# A nanobody against an SCP2 domain-containing protein

The surface this nanobody covered on its target, an SCP2 domain-containing protein, was largely helical: a patch of leucine, isoleucine, valine and phenylalanine, bordered by positively charged side chains. All structures and effects on binding described here came from computation rather than experiment.

Target sequence: MLEILLTMQQRLDASPHLLRLGKLFCETVLIEVEDRSFYLQFRDGHLVSITPGPSAKTPWRFALRTDKAALAAFWEPVPKPGFHDIFGLVKIGRGRIDGDILALVKNLRFFKEFMALGRPAAGGEKPA

Starting nanobody: EVQLVESGGGLVQAGGSLRLSCVASGIKKYITLMAWYRQPPGNERDWVATIFGDGTYFADSVKGRFTVSRDNAKNTLYLQMNSLEPEDTATYYCWDLGKDIWGQGTLVTVSS

The predicted pose of the binder on its target:
């Protein structure tokens, strides 16, 4: 889990379009996967810190809570329907968002694309 | 297959009102994860409003002037825009968060 998050951090830093999309995003996000949790601190679209939890003293703006199987399915190179989109997990009851929903919806496109960075590289998108 | 079609845009004077519609074909009748964005001329798309579950959320620049409603029987999301200002001039898009699809947009021009 932590290794994937570190990979996502590196991919974010290498994505100028995504950094621009998240340039105003300065929040701490809790990612909870069953009994494991991670605090992701963002500053100006950069993921500057990843801290394993649990920690009752660590503040967070909003949380994504999911299960290991659902997140693994979301991170497949070609996810099944319902698992292709992090908010799709919420719609099918496999993900839950808690906390400051306004902070999330202000940055929906950024957070959506950031979560997808956990997918293995599949050789890039082919031209249509 | 799901498609989103925006309509209701046009030319309106400052202080006026418009209601935009976003009709969703092939989507189930309950609209729970949809948003409105707008793209001012020469600028990037800006968030306007979101339905997220039973909650509705608005950008600070439109709060109090815009409202969002839905008609699940018609698979339609509405954006009611009141007290329009020239800076509201933009192409307005609807976005289905869960399916990650966009409409083609409808142009709103607010003149002084």
């Amino acid at each position: 889990m932590l290794e994937i998050l570190l990979t996502m951090q590196q991919r974010l830093d290498a994505s100028p379009h995504l950094l621009r999309l998240g340039k105003l995003f300065c929040e701490t996000v809790l990612i909870e996967v069953e009994d494991r949790s991670f605090y992701l601190q963002f500053r100006d679209g950069h993921l500057v810190s990843i801290t394993p939890g649990p920690s009752a003293k660590t503040p967070w703006r909003f949380a994504l809570r999911t299960d290991k199987a659902a997140l693994a399915a979301f991170w497949e190179p070609v996810p099944k329907p319902g698992f292709h989109d992090i908010f799709g997990l919420v719609k099918i009851g496999r993900g839950r968002i808690d906390g400051d929903i306004l902070a999330l919806v202000k940055n929906l496109r950024f957070f959506k694309e950031f979560m997808a960075l956990g997918r293995p590289a599949a050789g890039g998108e082919k031209p249509a | 297959e799901v498609q989103l079609v925006e309509s209701g845009g046009g030319l309106v004077q400052a202080g006026g009102s418009l209601r935009l519609s976003c009709v969703a074909s092939g989507i189930k009748k309950y609209i729970t994860l949809m948003a409105w964005y707008r793209q001012p001329p020469g600028n990037e798309r800006d968030w306007v409003a979101t339905i997220f579950g039973d909650g509705t959320y608005f950008a600070d620049s439109v709060k109090g002037r815009f409202t969002v409603s839905r008609d699940n029987a018609k698979n339609t999301l509405y954006l009611q825009m009141n007290s329009l200002e020239p800076e509201d001039t933009a192409t307005y898009y609807c976005w289905d968060l869960g399916k990650d699809i966009w409409g083609q947009g409808t142009l709103v021009t607010v003149s002084s």

Numbering runs sequentially along each chain, not by an antibody scheme. At the start, the nanobody's Trp47, Thr50, Phe52 and Tyr57 gathered around target Val105, while its Trp95 lay against target Leu108, Arg109 and Lys112. Each trial made one or two swaps in the baseline, the best design up to that point.

## 1. Leu97His

Leu97His, in the nanobody's CDR3 loop, was predicted to impair binding severely. Leucine had rested against target Leu108, whereas the histidine variant could not be placed reliably on the target. A polar ring was probably a poor partner for that greasy side chain, and the starting design remained the baseline.

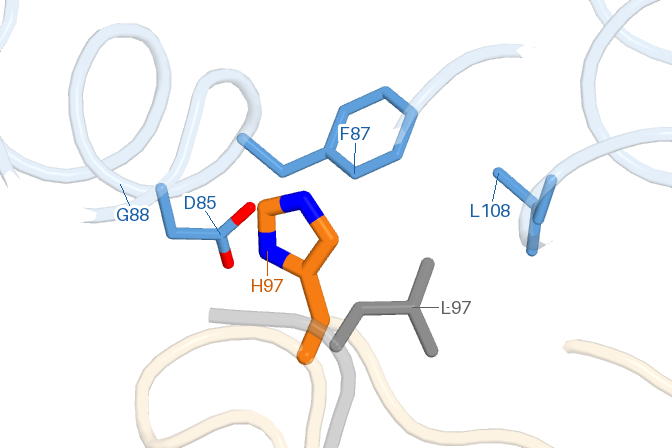
Leu97His overlaid on the earlier pose near target Phe87 and Leu108, with the old side chain gray, the new one orange and target residues blue. Dashes in these pictures mark polar contacts in a single prediction; some don't hold up in repeat predictions, and the text doesn't count them.

## 2. Thr32Tyr/Phe52Trp

With Thr32Tyr/Phe52Trp, the nanobody was expected to be a stronger binder. In CDR1, Tyr32 reached target Lys91, where threonine had made no lasting contact. In CDR2, Trp52 met the same target residues as phenylalanine (Phe87, Ile97, Ile101, Leu104 and Val105), perhaps covering them more fully. The binder's Leu97 also picked up target Lys112. Neither swap could be credited alone, and both entered the baseline.

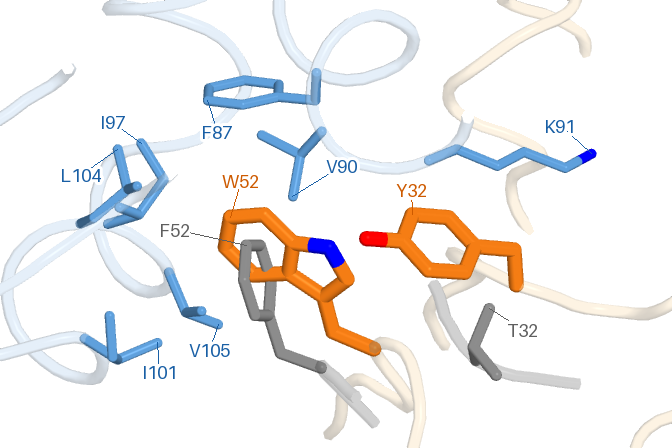
Thr32Tyr/Phe52Trp with target Phe87, Lys91, Ile97, Ile101, Leu104 and Val105.

## 3. Trp52Phe/Tyr57Gln

The CDR2 pair Trp52Phe/Tyr57Gln was expected to make a much weaker binder. Tyr57 had covered target Ile101, Leu102 and Val105, next to the patch under Trp52. With one ring shrunk and the other replaced by a polar amide, no dependable binding mode emerged. Lost hydrophobic cover was a plausible cause, and the pair was dropped.

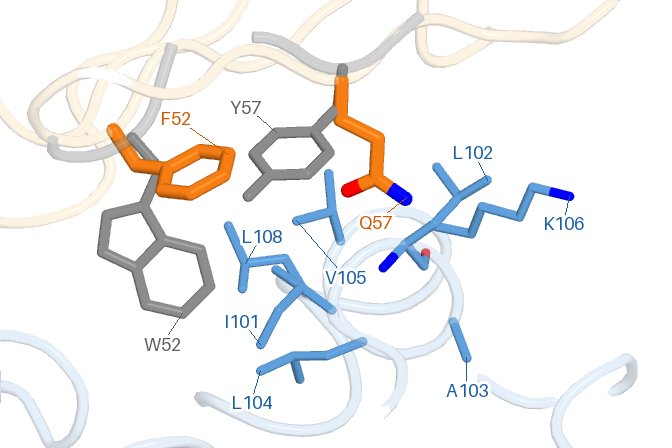
Trp52Phe/Tyr57Gln overlaid on the earlier pose, near target Ile101, Leu102, Leu104 and Val105.

## 4. Leu97Arg

For Leu97Arg, the prediction was heavily impaired binding. In the baseline, Leu97 touched target Phe87, Leu108 and Lys112, and its backbone hydrogen-bonded to that lysine. Arginine left the complex unresolved, probably because it brought a long, positively charged chain to a hydrophobic spot with a positive rim. Leucine stayed.

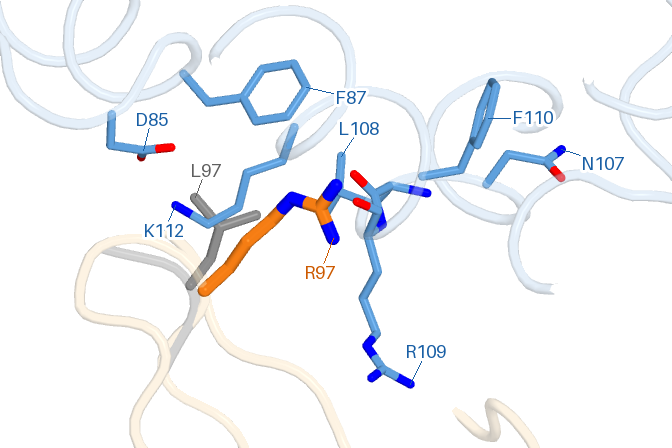
Leu97Arg overlaid on the earlier pose, near target Phe87, Leu108, Arg109 and Lys112.

## 5. Tyr32Leu/Gly98Ile

Tyr32Leu/Gly98Ile produced what was expected to be a far weaker binder. Tyr32 had leaned on target Lys91, and Gly98, in CDR3, had made a backbone hydrogen bond to target His84. The variant had no trustworthy position on the target, so the contacts could not show which swap was responsible. Neither was carried forward from this trial.

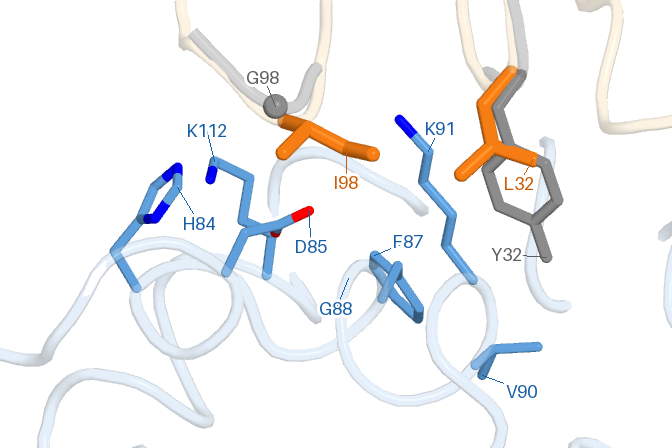
Tyr32Leu/Gly98Ile overlaid on the earlier pose, near target His84, Phe87 and Lys91.

## 6. Trp52Lys

Trp52Lys was predicted to impair binding drastically. Tryptophan had sat among target Phe87, Ile97, Ile101, Leu104 and Val105, none of which could compensate a buried charge. That mismatch, along with the loss of a broad ring, likely explained why the lysine variant found no convincing fit. The baseline was unchanged.

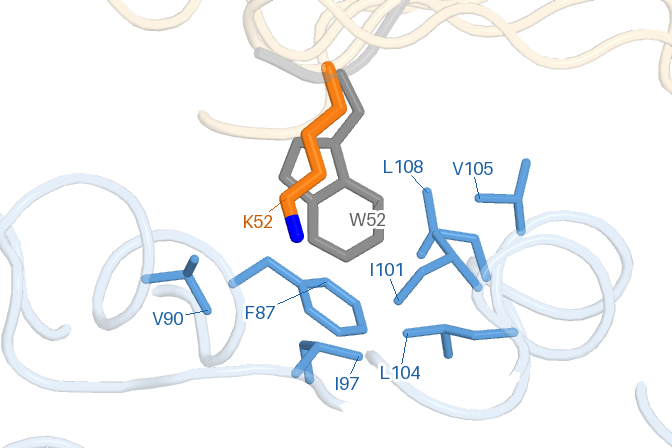
Trp52Lys overlaid on the earlier pose, among target Phe87, Ile97, Ile101, Leu104 and Val105.

## 7. Tyr32Phe

After Tyr32Phe, the design was expected to be a much weaker binder. The swap removed only the hydroxyl from the ring beside target Lys91, yet the modelled complex became unreliable. A polar tip may have suited that charged edge, but no hydrogen bond had been seen there, and the contacts did not explain so large an effect. Tyrosine was retained.

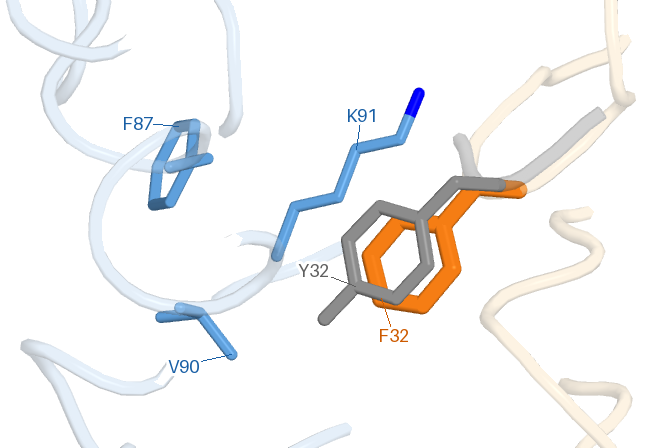
Tyr32Phe beside target Phe87, Val90 and Lys91.

## 8. Trp95Gln/Gly98Tyr

Together in CDR3, Trp95Gln/Gly98Tyr were predicted to impair binding. Trp95 had spread across target Leu108, Arg109 and Lys112, while glutamine only grazed Arg109. Tyr98 kept the backbone hydrogen bond to target His84 and added contacts with Gly88 and Lys91. Losing the tryptophan's flat face may have outweighed those additions, though the swaps were not separated. Both were discarded.

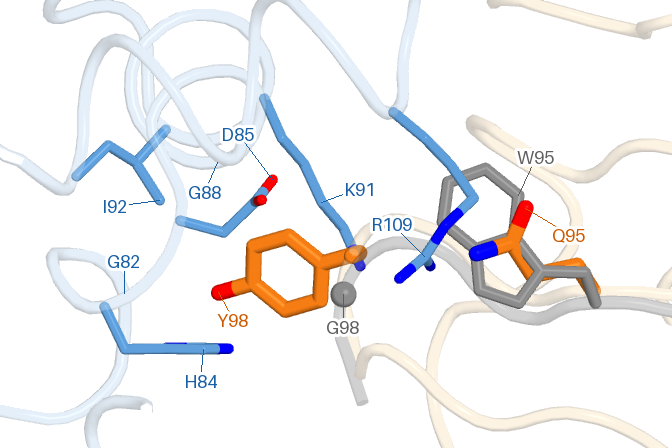
Trp95Gln/Gly98Tyr with target His84, Gly88, Lys91 and Arg109.

## 9. Tyr32His

The Tyr32His variant was expected to be a far weaker binder. Histidine offered a ring with polar atoms, but a shorter one than the tyrosine that had reached target Lys91, and the nanobody's placement became uncertain. Alongside the phenylalanine result, this suggested that neither a ring nor polarity was enough to replace tyrosine, which stayed.

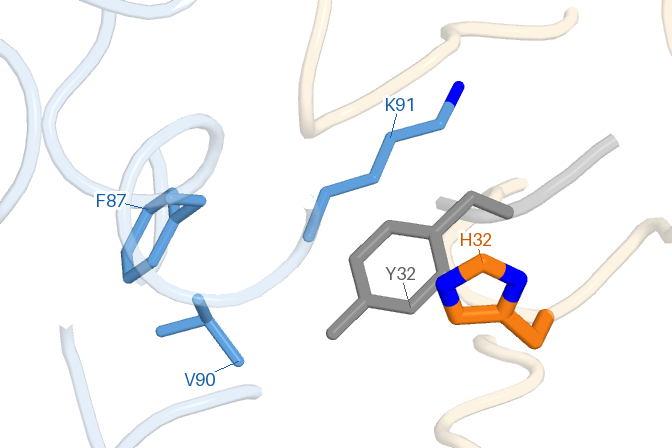
Tyr32His beside target Phe87, Val90 and Lys91.

## 10. Tyr57Trp

Tyr57Trp was predicted to impair binding sharply. Tryptophan might have seemed a natural partner for target Ile101, Leu102 and Val105, which tyrosine had covered, but no credible arrangement of the complex was found. The site may have needed tyrosine's particular shape more than extra aromatic area. The swap was not kept.

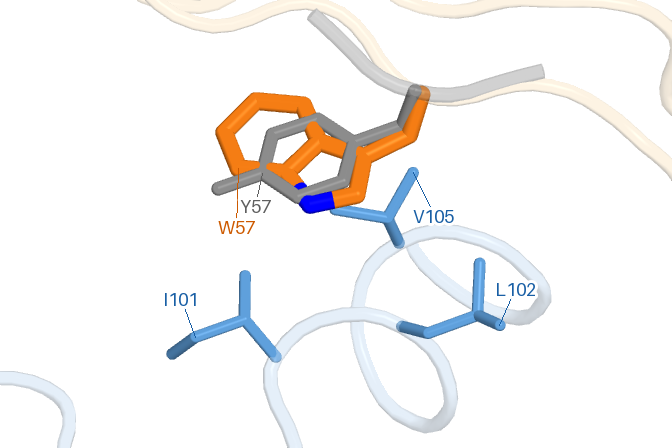
Tyr57Trp with target Ile101, Leu102 and Val105.

## 11. Tyr32Leu/Tyr57Asn

Combining Tyr32Leu/Tyr57Asn gave what was expected to be a much weaker binder. One ring was taken from beside target Lys91 and the other from Ile101, Leu102 and Val105, leaving the binding mode undefined. Small, polar asparagine seemed ill suited to those hydrophobic residues, but either swap could have done the damage. The baseline kept both tyrosines.

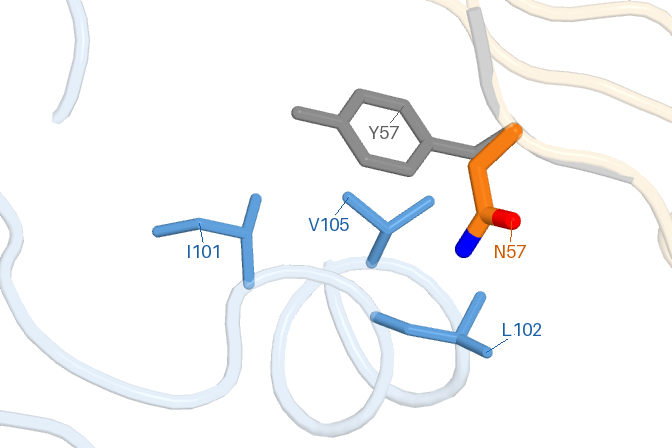
Tyr57Asn overlaid on the earlier pose, near target Ile101, Leu102 and Val105.

## 12. Leu33Ile

Leu33Ile, in CDR1, was predicted to leave binding essentially unchanged. Leucine had touched target Phe87, and isoleucine did the same. The two have equal size and similar greasiness, so the position apparently tolerated a shift in branching. With no clear gain, the baseline kept leucine.

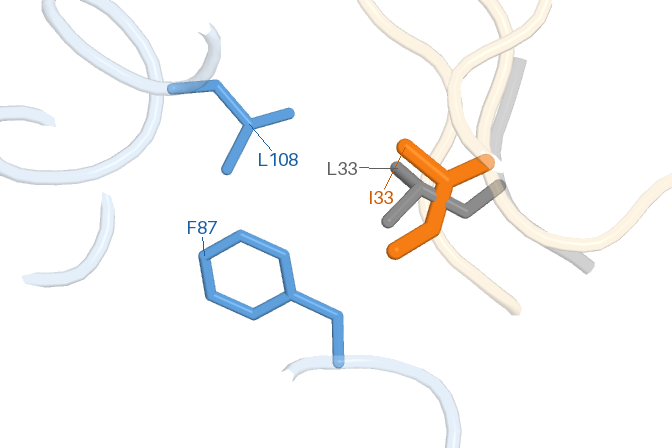
Leu33Ile with target Phe87 and Leu108.

## 13. Gly98Ile

On its own, Gly98Ile was predicted to improve binding greatly. The backbone hydrogen bond to target His84 survived, and the new side chain settled against Asp85, Phe87, Gly88 and Lys91. It probably filled space that glycine had left empty, helped by the lack of a side chain on target Gly88. The swap joined the baseline, and its success pointed to Tyr32Leu as the likely liability in trial 5.

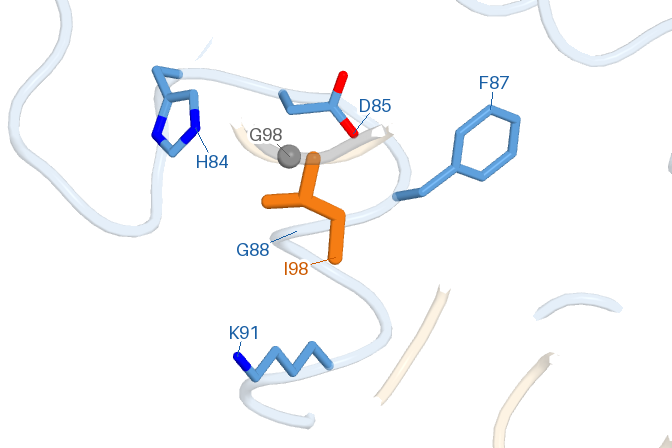
Gly98Ile with target His84, Asp85, Phe87, Gly88 and Lys91.

## 14. Trp52Phe

With Trp52Phe alone, the nanobody was expected to be a weaker binder. Phenylalanine held on to target Ile101 and Val105 but lost Phe87, Ile97 and Leu104. Elsewhere, the binder's Tyr32 gained target Val90, and its framework Tyr37 lost target Arg109. In this baseline, the larger ring seemed necessary to span the whole hydrophobic patch, so tryptophan remained.

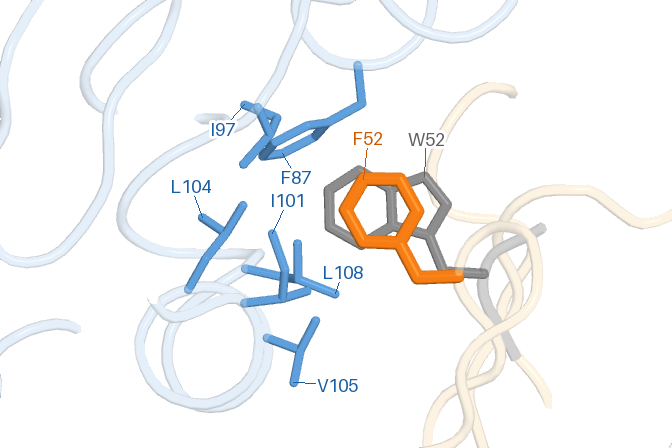
Trp52Phe among target Phe87, Ile97, Ile101, Leu104 and Val105.

## 15. Leu33Phe

Leu33Phe was predicted to impair binding severely. Leucine's contact with target Phe87 gave way to a complex that could not be modelled with any certainty. Since isoleucine had been tolerated, the likely problem was the ring's bulk, in a region that the binder's Trp52, Leu97 and Ile98 also approached. The swap was set aside.

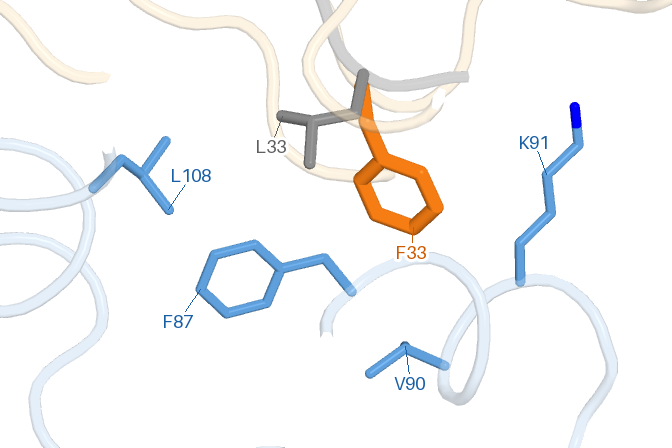
Leu33Phe near target Phe87, Val90, Lys91 and Leu108.

## 16. Tyr30Ile/Trp52Val

The design carrying Tyr30Ile/Trp52Val was expected to be a far weaker binder. Tyr30, in CDR1, had only brushed target Lys91, whereas Trp52 had bridged the patch from Phe87 to Val105. The variant lacked a reliable fit. Valine's small size was the likelier cause, since even phenylalanine had fallen short, but Tyr30Ile was never tested alone. Neither swap was adopted.

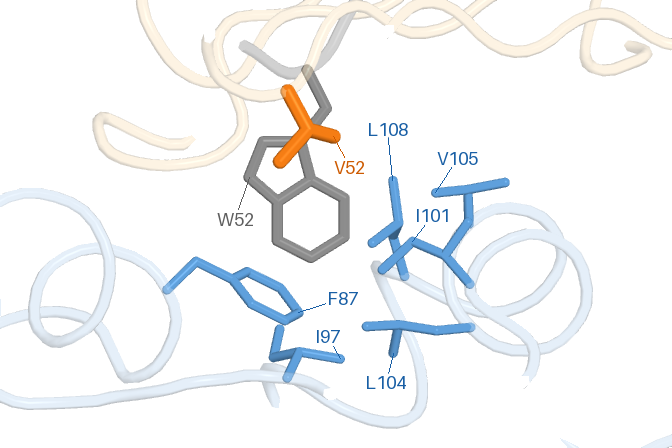
Trp52Val among target Phe87, Ile97, Ile101, Leu104 and Val105.

## 17. Leu97Val

Leu97Val was predicted to improve binding by a large margin. Valine kept the contact with target Phe87 and the backbone hydrogen bond to Lys112, while no longer resting against Leu108 or Lys112. The binder's Trp95, which no longer met target Leu108 in this baseline, regained it. A compact hydrophobic residue may have let its neighbors sit better, something the larger, polar histidine and arginine would not have offered. Valine entered the baseline.

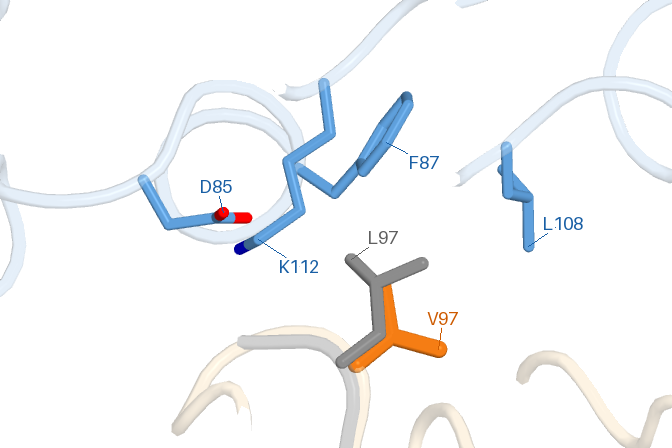
Leu97Val with target Asp85, Phe87, Leu108 and Lys112.

## 18. Tyr57Asp

Tyr57Asp was expected to yield a much weaker binder. It put a short, negatively charged side chain where tyrosine had shielded target Ile101, Leu102 and Val105, and no well-defined complex resulted. Those residues offered aspartate no polar partner and probably lost their cover as well. Tyrosine stayed.

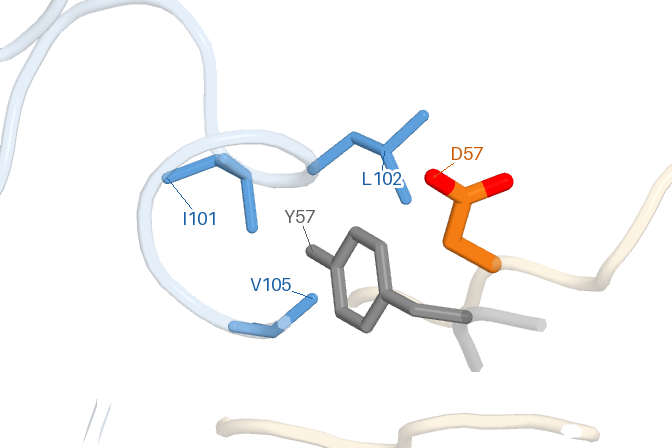
Tyr57Asp with target Ile101, Leu102 and Val105.

## What this target wanted from a binder

The best design was the baseline from trial 17, carrying Thr32Tyr/Phe52Trp/Leu97Val/Gly98Ile. It was expected to be a far stronger binder than the starting nanobody, and its interface was modelled with confidence.

Final nanobody: EVQLVESGGGLVQAGGSLRLSCVASGIKKYIYLMAWYRQPPGNERDWVATIWGDGTYFADSVKGRFTVSRDNAKNTLYLQMNSLEPEDTATYYCWDVIKDIWGQGTLVTVSS

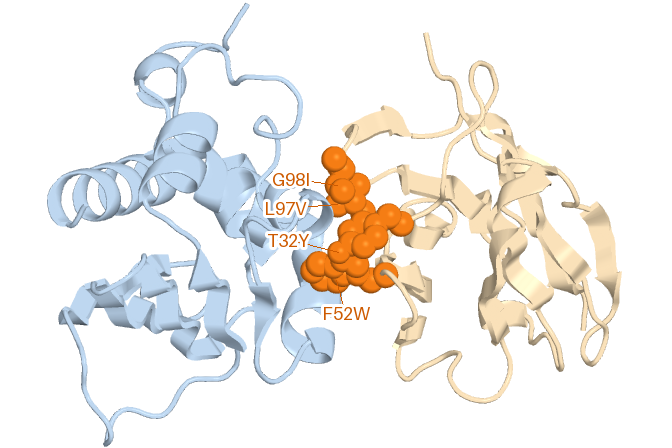
The final complex, with the target pale blue, the nanobody pale orange and the side chains that differ from the start as orange spheres.

The predictions favored aromatic cover of the target's hydrophobic center: binder Trp52 across Phe87, Ile97, Ile101, Leu104 and Val105, and binder Tyr57 over Ile101, Leu102 and Val105. Around target Phe87 they favored aliphatic side chains of the right size, namely leucine or isoleucine at binder position 33, valine at 97 and isoleucine at 98. The last two kept their backbone hydrogen bonds to target Lys112 and His84, respectively.

At the charged rim, the preferred design set Tyr32 against target Lys91, and Trp95 against Leu108, Arg109 and Lys112, although Trp95 was changed only as part of a pair. The binder's Tyr37, Trp47, Thr50, Asp100 and Trp102 also made contact but were never varied.

The predictions argued against charged or polar replacements at binder positions 52, 57 and 97, a smaller ring at 52, and extra bulk at 33 or 57. They also warned against trusting resemblance, because even close aromatic relatives of Tyr32 and Tyr57 were predicted to impair binding severely.